Side-chain swaps in an antibody against a bacterial ferredoxin

The starting design was an antibody Fv modelled against a bacterial ferredoxin, its heavy chain lying mainly on the target's loops and its light chain mainly on its helices.

Target: MAAKATILPENVSGRFSVNSECIDCDLCRQEAPANFTREKMKGYSYVSKQPANEAEQEQCEAALQTCPVDAIAKG

Starting design: VH: QVQLQQSGPELVRPGASVKMSCKASGYIISKYLLHWVKQRPGQALEWIGMIIADHDYTTLNQKFRGKATLNVDKSSNTAYMQLSSLTSEDSAVYYCARLAGRYQYWGQGTTLTVSS VL: DIQMTQSPASLSASVGETVTITCRASENIYRSLTWYQQKQGKSPQLLVYNADKLAEGVPSRFSGSGSGTQFSLKINSLQPEDFGGYFCQHFSNGRLTFGGGTKLEVK

Residues are numbered sequentially along each chain. Heavy I52, H55 and Y57 gathered around target I23, and heavy R98 formed a salt bridge with target D26. Light Y30 lay along the helix bearing target E61, A62 and Q65, while light CDR-L3 reached target Q65, T66 and P68.

Every structure and outcome here came from computation, and none was checked by experiment. Each mutant was built on and compared with the reference, the best design up to that point.

Heavy I52L with light Y30D sharply reduced predicted target engagement. No reliable pose emerged, so the cause can only be inferred: aspartate removed a broad ring from the helix and put negative charge near target E61.

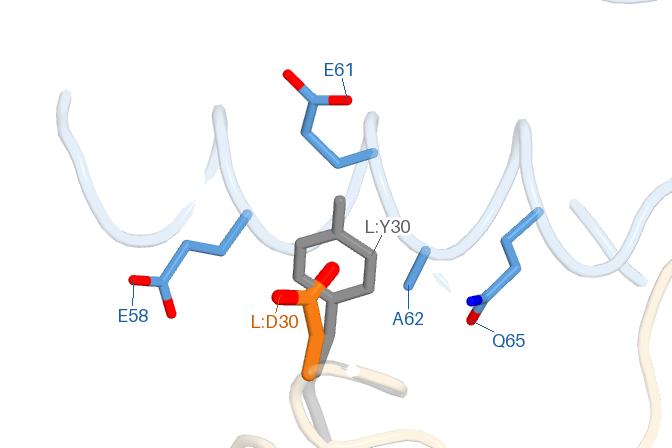
Light Y30D overlaid on the reference pose near target E58, E61, A62 and Q65, with the old side chain gray, the new one orange and target residues blue. Each close-up shows one of several predicted models, with close polar atoms joined by dashes; some don't hold up in repeat predictions, and the text doesn't count them.

Light Y30K with light G94Y greatly weakened predicted binding, again without a dependable pose. A charge suited to the acidic helix was not enough, although tyrosine may also have crowded the spot where glycine had grazed target P68.

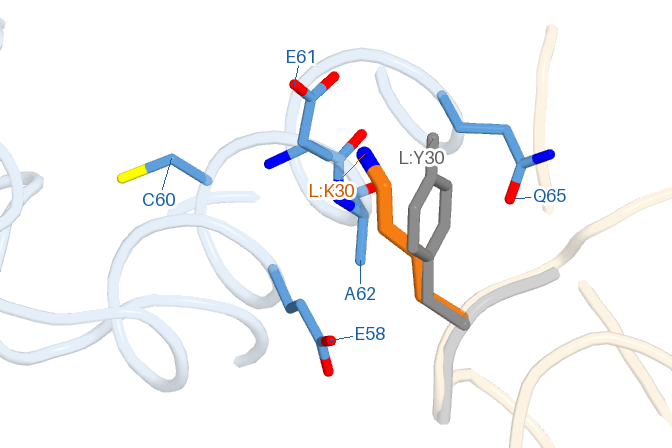
Light Y30K overlaid on the reference pose beside target E58, E61, A62 and Q65.

Heavy I52L with light N93K was predicted to bind more tightly and became the reference. Leucine kept target I23 and also reached C25, while heavy L33 gained contact with target L27. Lysine preserved the backbone hydrogen bond to target Q65 and brought positive charge to an acidic protein. Either swap could have helped, and leucine's presence here cast suspicion on Y30D for the earlier loss.

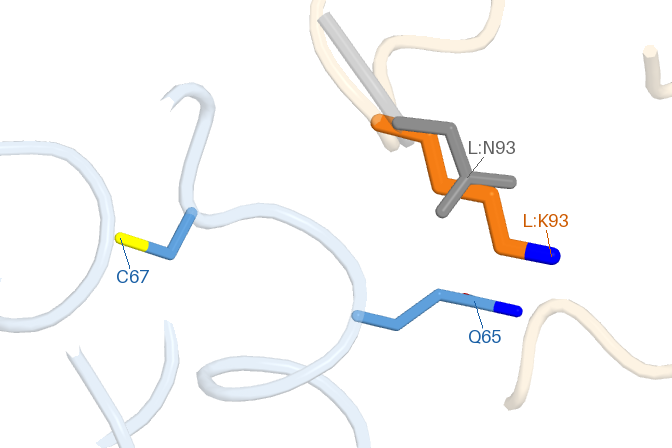
Light N93K beside target Q65 and C67.

Light I29N with light S32K left predicted engagement far below the reference. Lysine turned serine's hydrogen bond with target E31 into a salt bridge and reached A62, while position 29 still only brushed target Q65. These contacts did not explain the drop; perhaps isoleucine had supported the loop's shape.

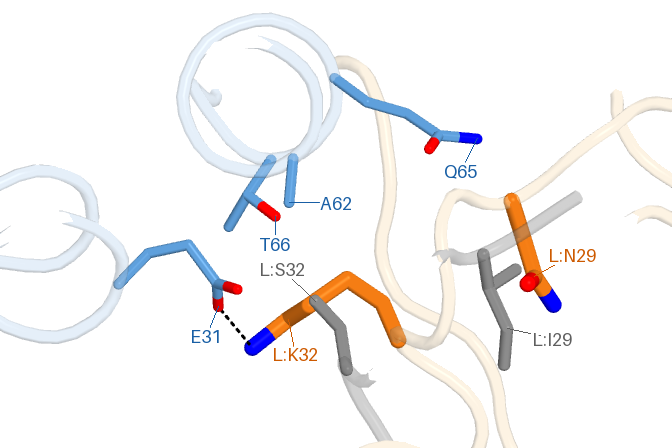
Light S32K and I29N near target E31, A62, Q65 and T66.

Heavy Y103R with light Y30N was computed to weaken binding severely, and the complex could not be placed reliably. Heavy Y103 had only skimmed target Q30, so losing the broader contact of light Y30 seemed the likelier cause.

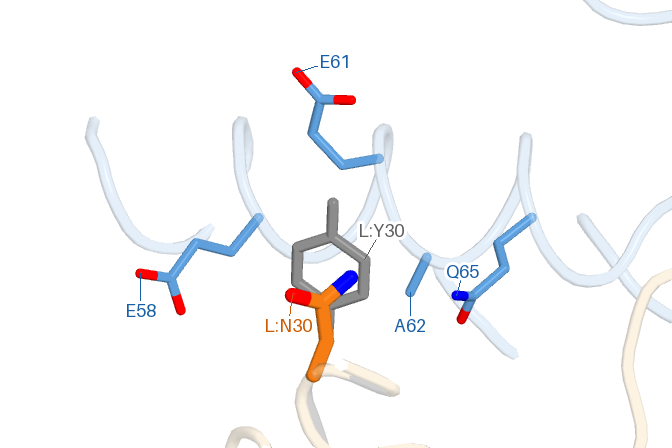
Light Y30N overlaid on the reference pose near target E58, E61, A62 and Q65.

Heavy L99S with light N28W gave a predicted looser binder. Serine gave up leucine's faint contact with target L27. Tryptophan kept the backbone hydrogen bond to target Q65, but nearby light Y30 lost contact with target E61 and Q65, possibly displaced by the bulk.

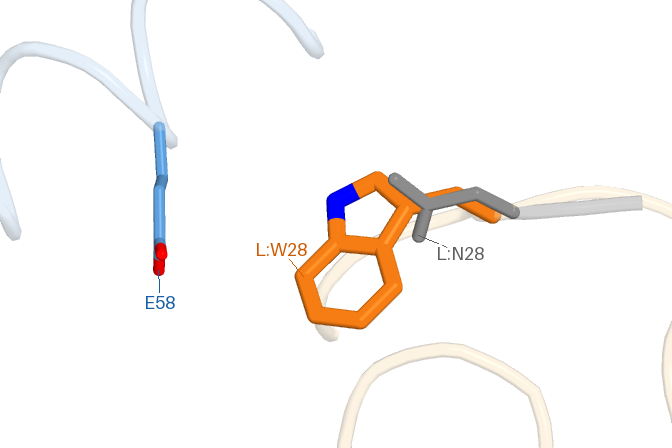
Light N28W near target E58.

Light Y30F with light S32F cut predicted engagement steeply and yielded no trustworthy pose. Position 30 kept a ring but lost its hydroxyl, while position 32 traded a hydrogen bond partner for target E31 for a large nonpolar group. Their effects could not be separated.

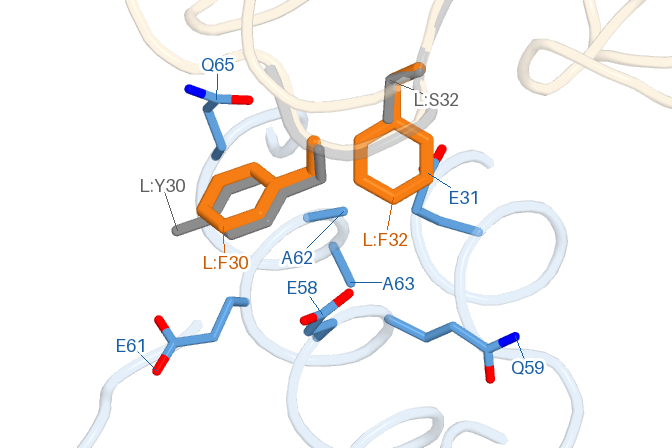
Light Y30F and S32F overlaid on the reference pose near target E31, E58, E61, A62 and Q65.

Light Y30W with light G94S left predicted binding essentially unchanged, and the reference stayed. Tryptophan covered target E58, E61 and A62 while releasing Q65, and serine lost glycine's marginal contact with target P68. A large ring with a polar group apparently could stand in for tyrosine.

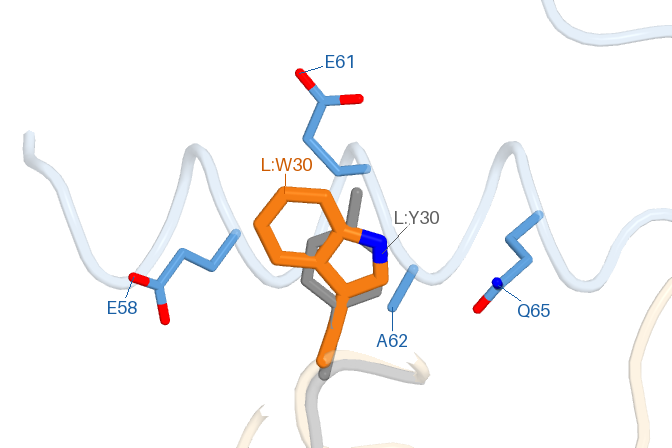
Light Y30W beside target E58, E61, A62 and Q65.

Light Y30S with light K93N was predicted to be much looser, with no settled pose. Serine offered a hydroxyl without a ring to cover the helix, and the return to asparagine removed a positive charge.

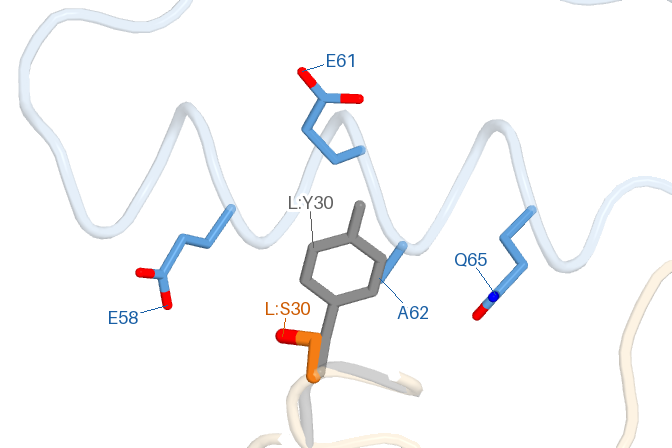
Light Y30S overlaid on the reference pose near target E58, E61, A62 and Q65.

Heavy Y103F with light K93I reduced predicted engagement. Phenylalanine rested more fully against target Q30, and isoleucine retained the backbone bond to target Q65. With those contacts intact, the lost lysine charge was a plausible cause, though unproven.

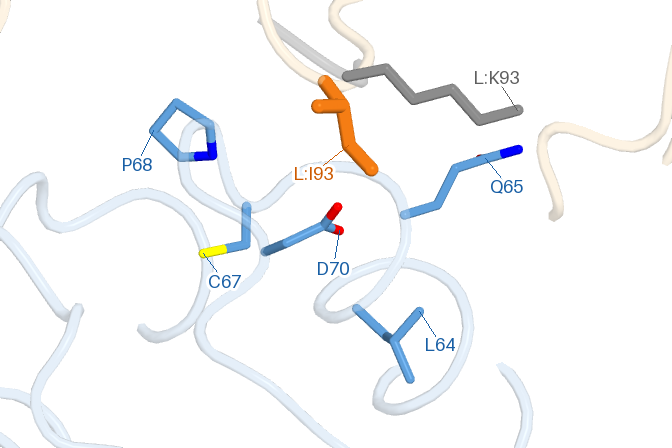
Light K93I near target Q65, P68 and D70.

Heavy H55E with light K93N weakened modelled binding greatly. Glutamate still touched target I23 but lost histidine's hydrogen bond to its backbone, while asparagine kept the bond to target Q65. Both swaps made the binder more negative, which probably suited this acidic target poorly.

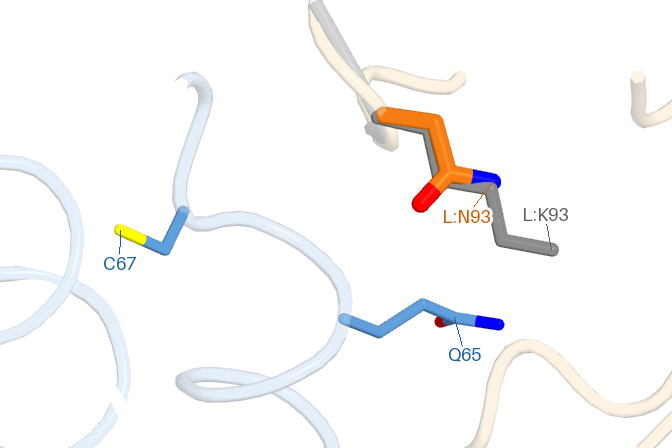
Light K93N beside target Q65 and C67.

Heavy L33V with light H90R was predicted to be looser than the reference. The shorter valine held target C25 but no longer reached L27. Arginine hydrogen-bonded to target Q65 and light G94 gained a backbone bond to target T66, yet light S92 lost contact with Q65. The polar gains apparently did not repay the lost packing.

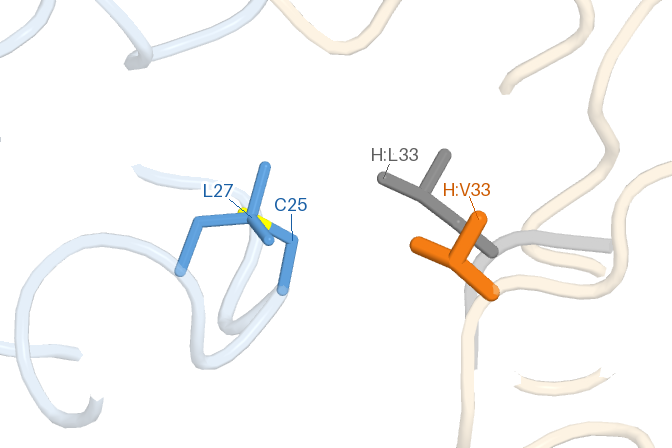
Heavy L33V near target C25 and L27.

Heavy H55F with light G94V lowered predicted engagement drastically, leaving the pose uncertain. Phenylalanine could not supply histidine's hydrogen bond to target I23, and branched valine may have strained the light loop beside target P68.

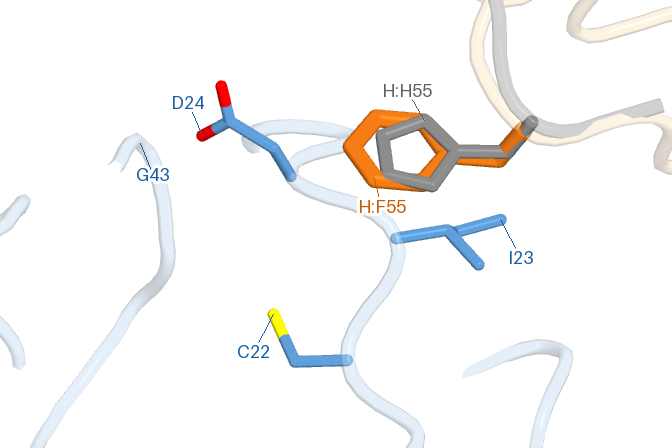
Heavy H55F overlaid on the reference pose near target C22, I23, D24 and G43.

Heavy Y103S with light K93N was computed to weaken binding heavily. Serine lost the slight contact with target Q30, and asparagine merely brushed target Q65, without the backbone bond. Every return to asparagine had now accompanied a large loss, though always alongside another swap.

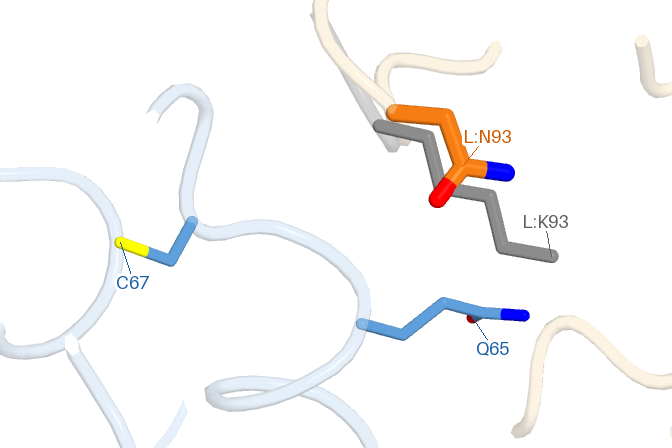
Light K93N near target Q65 and C67.

Light F91V with light S92R was predicted to bind more tightly and became the new reference. Valine only grazed target L27 and T66, giving up phenylalanine's packing and backbone bond, while arginine kept the contact with target Q65. Light K93 and G94 both gained backbone hydrogen bonds to target T66. The smaller side chain may have let the loop settle closer, and the added charge may also have helped.

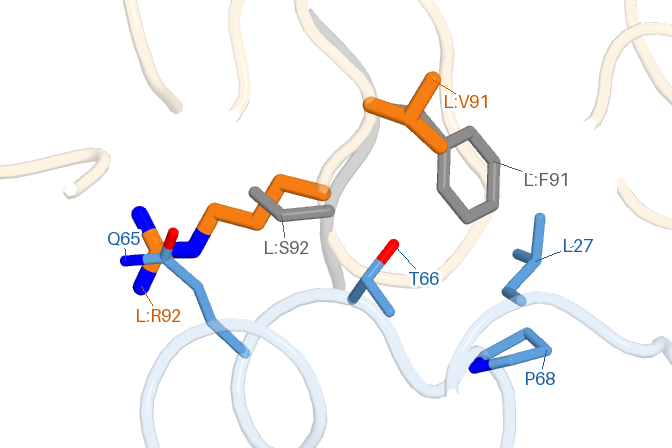
Light F91V and S92R near target L27, Q65, T66 and P68.

Light R92Y with light G94F greatly reduced predicted engagement. Tyrosine still lay against target Q65, while phenylalanine met target P68 but lost glycine's backbone bond to T66. Light K93 gained contacts, but heavy L33 lost target C25, heavy Y57 lost its packing against target P68, and light N28 lost its bond to target Q65. The added bulk seemed to have shifted the interface.

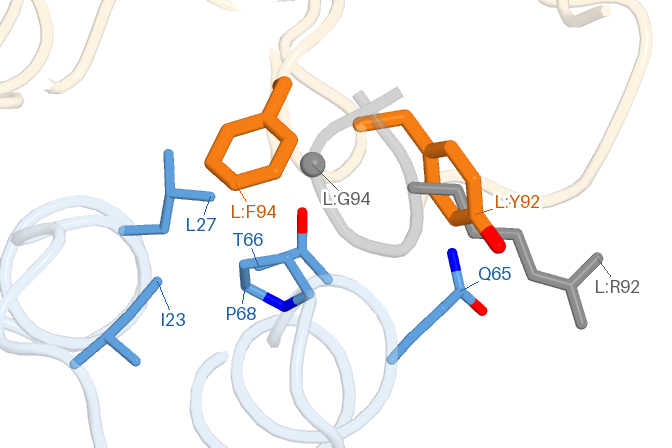
Light G94F and R92Y near target I23, L27, Q65, T66 and P68.

Heavy Y103W with light V91I left modelled binding about level, so neither swap was kept. Tryptophan replaced packing against target Q30 with a hydrogen bond, and isoleucine touched target L27 and T66 as lightly as valine had.

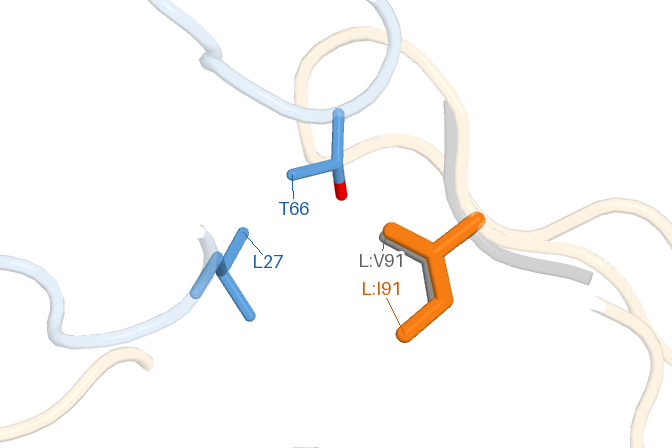
Light V91I beside target L27 and T66.

Light Y30S with light R92S was predicted to be far looser. Serine 30 lost the whole contact with target E58, E61, A62 and Q65, and serine 92 scarcely reached Q65. Hydrogen bonds from light N28, S32 and K93 to target Q65, E31 and T66 also vanished. New contacts elsewhere, including heavy Y32 with target D26, did not compensate.

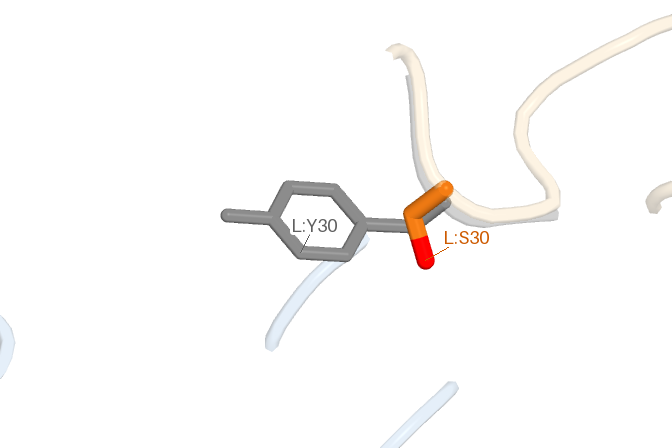
Light Y30S, with the earlier binder overlaid on the new pose and no target residue near enough to draw.

The best design therefore carried heavy I52L and light F91V, S92R and N93K. It was predicted to bind far better than the start, with a confidently modelled interface that included a salt bridge from light K93 to target D70.

Final design: VH: QVQLQQSGPELVRPGASVKMSCKASGYIISKYLLHWVKQRPGQALEWIGMILADHDYTTLNQKFRGKATLNVDKSSNTAYMQLSSLTSEDSAVYYCARLAGRYQYWGQGTTLTVSS VL: DIQMTQSPASLSASVGETVTITCRASENIYRSLTWYQQKQGKSPQLLVYNADKLAEGVPSRFSGSGSGTQFSLKINSLQPEDFGGYFCQHVRKGRLTFGGGTKLEVK

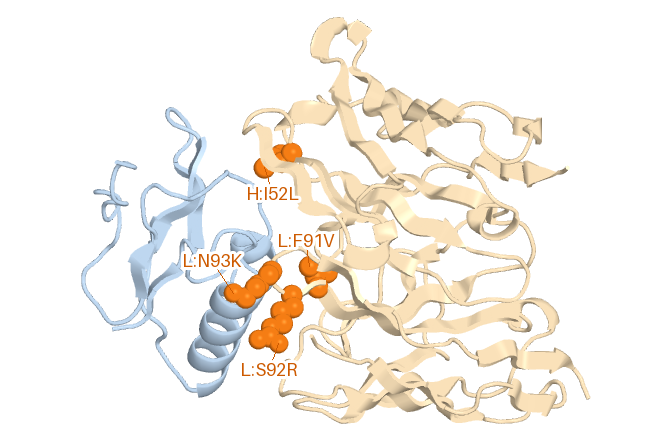
The whole final complex, with the target pale blue, the binder pale orange and the changed side chains as orange spheres.

Since swaps came in pairs, the preferences at single positions remain inferences. On the heavy chain, the predictions favored leucines at 33 and 52 against target I23, C25 and L27, with H55 and Y57 hydrogen-bonding to the target's backbone and tyrosine or tryptophan at 103 beside target Q30. On the light chain, they favored tyrosine or tryptophan at 30 across the helix, and serine at 32 facing target E31. In CDR-L3, they favored valine or isoleucine at 91, positive residues at 92 and 93, and a small residue at 94, leaving the backbone free to bond with target Q65 and T66. They disfavored shrinking light 30, adding bulk at light 32 or 94, replacing heavy H55, and making the binder more negative.